Student: The site on this arsenate reductase from Psychromonas mixes greasy side chains with acidic and basic ones. How does a minibinder cover the hydrophobic patches without burying an unpartnered charge?

Target: MSRSSSLNVLFLCTGNSCRSQMAEGFANELKIPNVNFFSAGTEPQELNEIAVSVMQEVEIDISKHRSKTPLELGDIKFDFVFTVCDSANKACPAYFNDSTVICHLFDDPPFMAKGLNDTQDIMNCYRYVRDEIGVWIVALSNSILSENQRVLSQS

Starting binder: MKYLEKVKLVVSLTEKEAEELRDKLEKETGATPYDSYSTTMNRIREVKDKIMAILLEILILLNIRDKYEREERRKRNGQ

Tutor: Every structure and binding outcome here comes from a model, not from a measurement. The starting binder's first helix lies against target F26, L30, V135 and V138. Its third and fourth helices and the loop between them surround target Y128, while binder K48 pairs with target D107 and E132.

Student: What do E20K and I44F do to the binder?

Tutor: Predicted binding is about unchanged, so the starting design remains the parent. Position 20 has no steady target contact either way. In the loop, F44 trades isoleucine's contact with target Y128 for D107 and M112, while binder R43 loses its salt bridge to D107. Gains and losses may cancel.

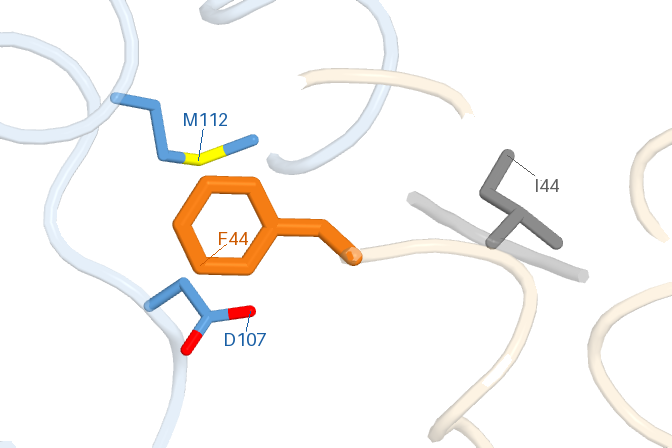
Binder I44F near target D107 and M112, with old side chains gray, new ones orange and target residues blue. In every panel, a dashed line is a polar contact in that particular model; only those that persist from model to model count as bonds in the text.

Student: And K8I with Y37S?

Tutor: Predicted binding is much weaker, and the model cannot place this mutant reliably. In the parent, K8 touches target V138 and Y37 touches N124. Serine removes a large aromatic surface, which may be the cost, but the substitutions cannot be separated.

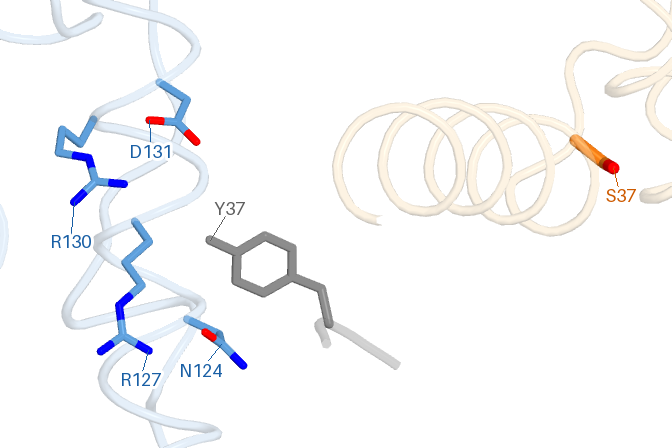
Binder Y37S, overlaid on the parent's pose, beside target N124, R127, R130 and D131.

Student: What about E28D, S38D and L55K?

Tutor: This mutant is more likely to bind, by the model, and becomes the parent. None of the new residues holds a steady contact, and L55 only grazed target V135. Binder M41 gains contact with target Y128, while T40 leaves it, K8 leaves V138 and R43 loses its salt bridge. These changes do not explain the gain.

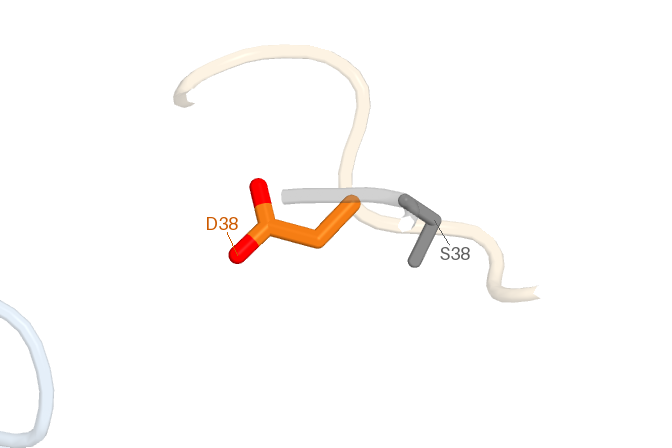
Binder S38D, with no target residue close enough to draw.

Student: Suppose that parent takes P33E, R65Y and R74K.

Tutor: The combination is predicted to be very damaging, leaving no dependable pose. None of these helical positions steadily touches the target in the parent. The cause could lie in the binder's own fold, but the contacts cannot say.

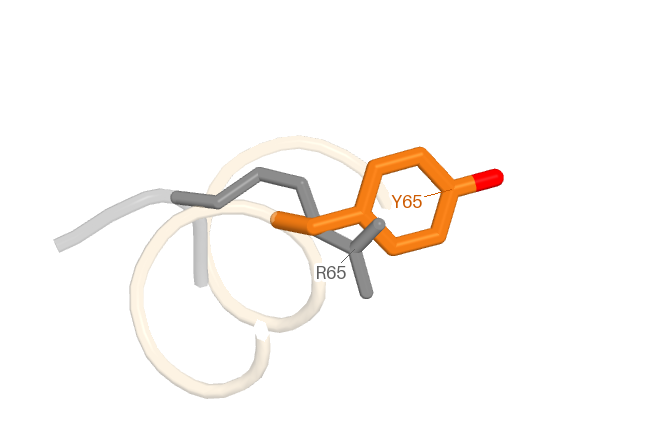
Binder R65Y, with no target residue within drawing range.

Student: And R65Y with L25F and I51E?

Tutor: Predicted binding is reduced. Positions 25 and 51 stay off the target, while Y65 now meets target Y128 and forms a hydrogen bond involving backbone. However, the pose shifts: binder K2 loses its salt bridge to target E59, M41 leaves Y128 and M52 leaves V135. The new contact apparently does not repay those losses.

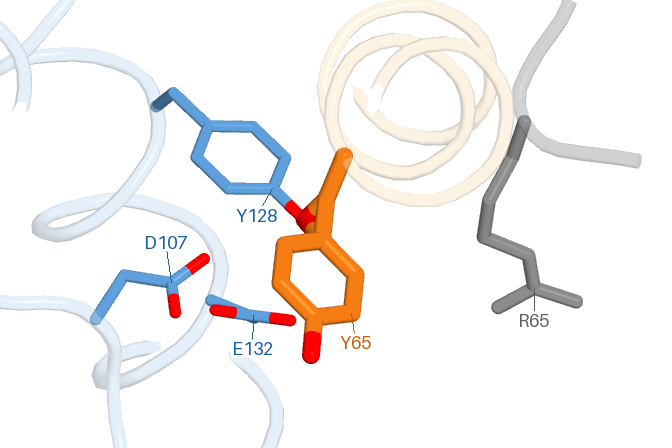
Binder R65Y near target D107, Y128 and E132.

Student: How do R45A and L56V fare?

Tutor: Predicted binding is much stronger, and this is the new parent. R45 lay against target Y128, whereas A45 makes a backbone hydrogen bond to D107. V56 keeps leucine's partners, Y128, D131 and E132. Binder T39 also reaches target L116 and D121, and T40 reaches N124. Smaller side chains may let the loop and third helix settle closer, though neither substitution earns the credit alone.

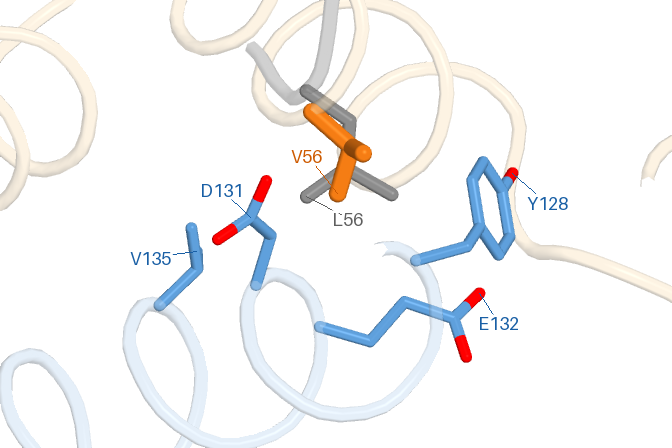
Binder L56V among target Y128, D131, E132 and V135.

Student: What follows from E20K, A31S and A45R?

Tutor: The mutant is far less likely to bind, by the model, and has no trustworthy pose. Positions 20 and 31 lack steady contacts in the parent, so suspicion falls on position 45, where arginine may disturb the backbone bond to target D107.

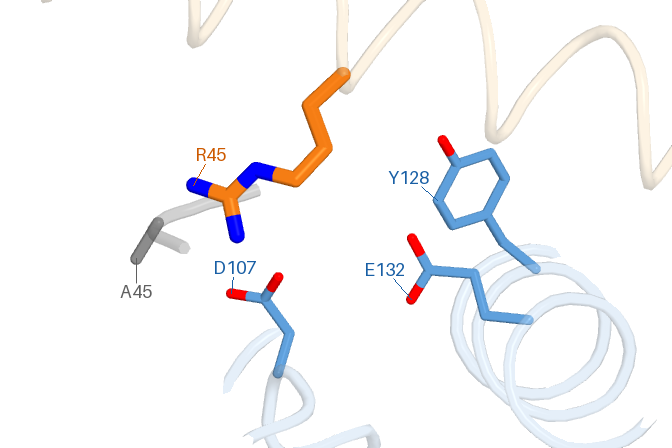
Binder A45R, overlaid on the parent's pose, near target D107, Y128 and E132.

Student: How about L4D with I44L?

Tutor: Predicted binding is sharply reduced, and the pose is different. L4 nestles against target F26, E29 and L30, but D4 only brushes E29. A carboxylate is a poor match for greasy residues beside another acid. L44 also loses isoleucine's contact with Y128, so either substitution could contribute.

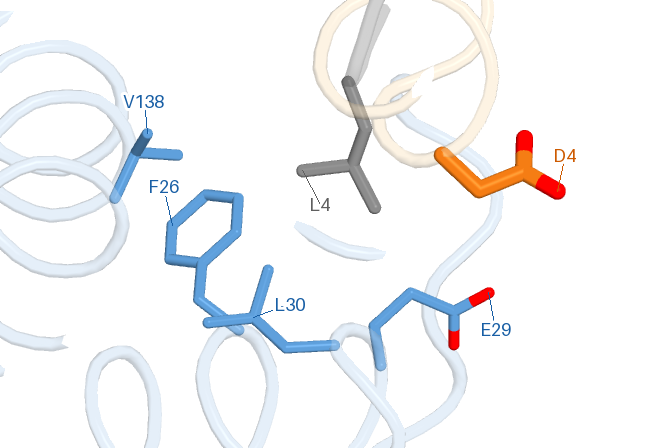
Binder L4D beside target F26, E29, L30 and V138.

Student: And just E20K and A45R?

Tutor: Predicted binding is far weaker, again without a reliable pose, so the loss does not require A31S. E20K sits away from the target and appeared in a tolerated mutant earlier. That points toward losing A45 beside target D107, without proving it.

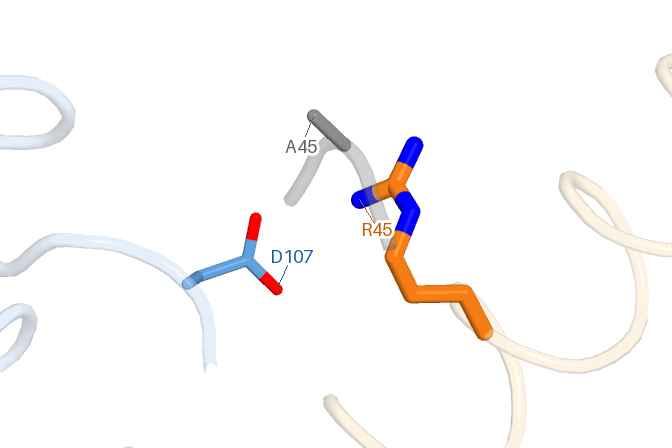
Binder A45R, overlaid on the parent's pose, next to target D107.

Student: What do T39K and M41Y bring?

Tutor: The pair is predicted to be advantageous and is carried forward. Both third-helix positions keep their partners: K39 meets target L116 and D121, and Y41 meets Y128. Lysine offers a greasy stem and a positive tip, which may offset binder D38, now close to the similarly negative D121. Tyrosine offers a broad ring, and binder T40 adds contact with target C125. The individual contributions are unknown.

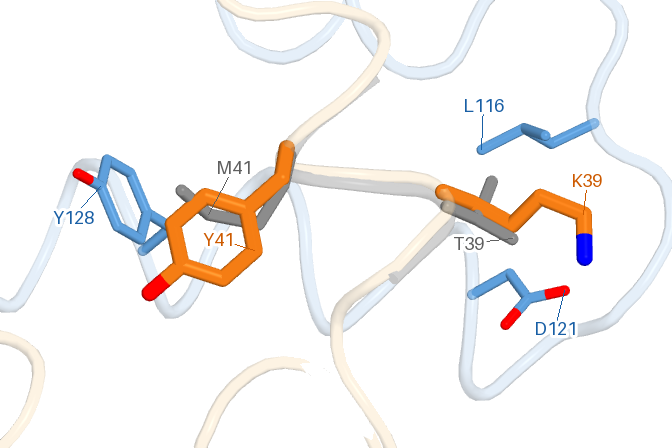
Binder T39K and M41Y with target L116, D121 and Y128.

Student: On that parent, what about Y37L and V56K?

Tutor: They are predicted to be severely damaging, and no convincing complex emerges. The parent's Y37 hydrogen-bonds to target N124 and rests against R127 and Y128; leucine lacks both ring and hydroxyl. V56 sits among Y128, D131 and E132, where lysine may be hard to accommodate.

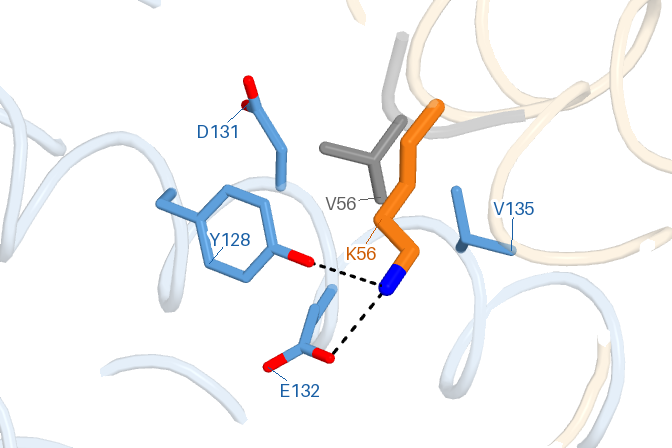
Binder V56K among target Y128, D131, E132 and V135.

Student: And V56K paired with V7I?

Tutor: Predicted binding is again much weaker, with the pose uncertain. V7 touches target V135 and V138, and isoleucine could crowd them. But V56K is common to both mutants, suggesting that this position needs hydrophobic packing despite its acidic neighbours.

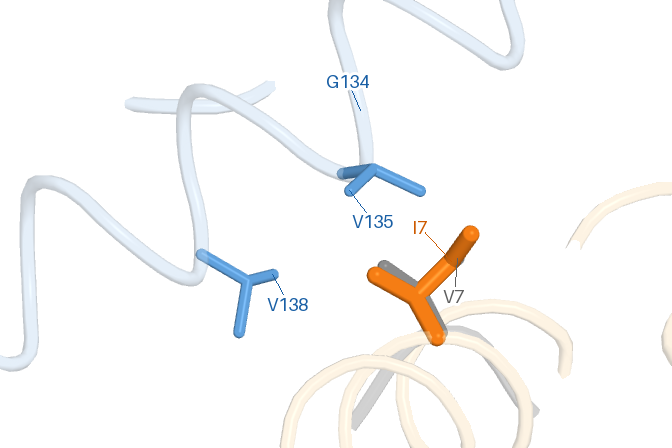
Binder V7I near target G134, V135 and V138.

Student: What happens with I44F and A45R?

Tutor: This mutant is less likely to bind, by the model. F44 keeps target Y128 and adds D107, M112, C125 and V129. Yet R45 loses the backbone bond to D107, binder Y37 loses its hydrogen bond to N124, and K39 leaves L116. Wider contact at one position can come with a poorer fit elsewhere.

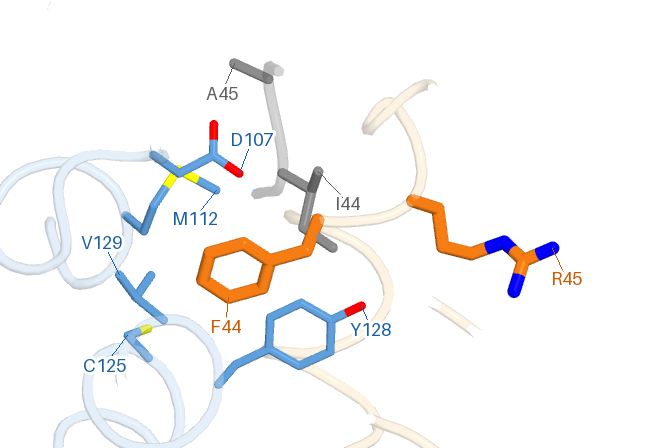
Binder I44F and A45R with target D107, M112, C125, Y128 and V129.

Student: And T40Y with R43Y?

Tutor: Predicted binding is weaker. Y40 adds target M112 and moves its hydrogen bond from the backbone of C125 to that of N124. Y43 touches F111 and M112, but gives up arginine's contact with L116 and its hydrogen bonds to the M112 and K114 backbone. Binder Y37 also loses N124 and R127, so the rings may displace the helix.

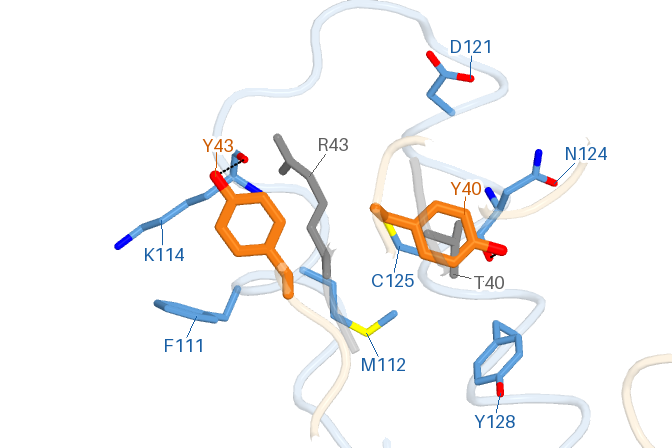
Binder T40Y and R43Y with target F111, M112, K114, D121, N124, C125 and Y128.

Student: What about Y41M, A45R and K55L?

Tutor: Predicted binding is greatly reduced on restoring these starting residues. M41 still touches target Y128, and L55 touches V135, as K55 does in this parent. R45, however, has no steady contact, and binder Y37 loses its hydrogen bond to N124 while T40 leaves that residue. Position 45 is again a suspect, though never changed alone.

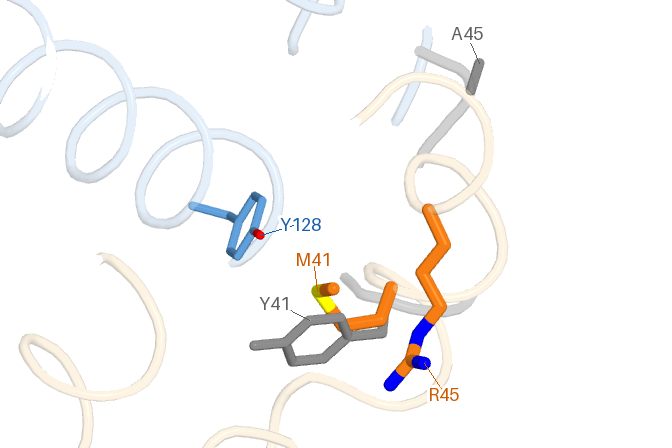
Binder A45R and Y41M near target Y128.

Student: And Y37W with L59N?

Tutor: The mutant is much less likely to bind, by the model, with no credible pose. Tryptophan is bulkier and lacks the hydroxyl that may link Y37 to target N124. Asparagine removes the hydrophobic surface that L59 sets against D131. Either could be responsible.

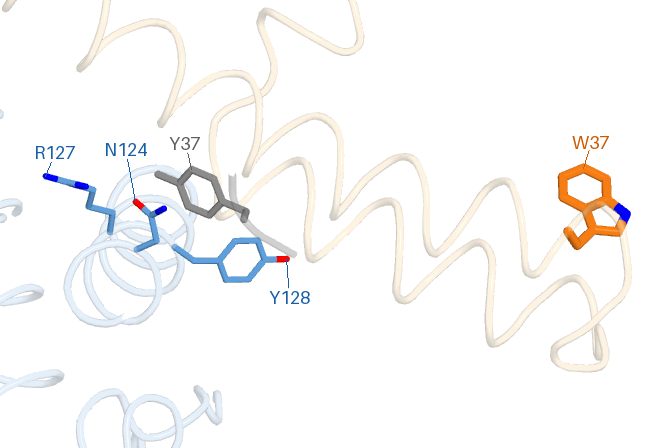
Binder Y37W, overlaid on the parent's pose, beside target N124, R127 and Y128.

Student: Which design comes out best overall?

Tutor: The one carrying E28D, S38D, T39K, M41Y, R45A, L55K and L56V. Its predicted binding is far stronger than the starting binder's, and its interface is confidently modelled.

Final binder: MKYLEKVKLVVSLTEKEAEELRDKLEKDTGATPYDSYDKTYNRIAEVKDKIMAIKVEILILLNIRDKYEREERRKRNGQ

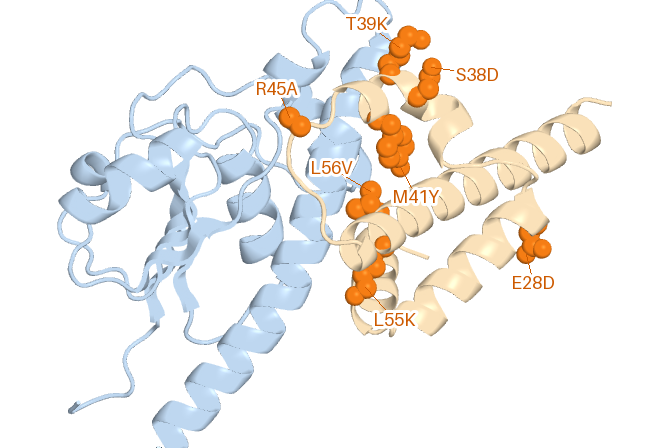
The final complex, with the target pale blue, the binder pale orange and side chains differing from the start as orange spheres.

Student: So what does this target want from a binder?

Tutor: The predictions favor hydrophobic side chains at binder positions 3, 4, 7 and 11, covering the target from F26 and L30 to V135 and V138. Around target Y128, they favor Y37, small T40, Y41, I44 and compact V56, with M52 and L59 continuing the surface.

Polar contacts complete the modelled fit: binder Y37 bonds to target N124, R43 to the M112 and K114 backbone, and small A45, through backbone, to D107. Lysine suits position 39 near D121 and position 48 between D107 and E132.

The predictions disfavor mutants that put charge at 4 or 56, restore arginine at 45, replace Y37, or put rings at both 40 and 43. Because the substitutions come in groups, each single-position preference remains an inference.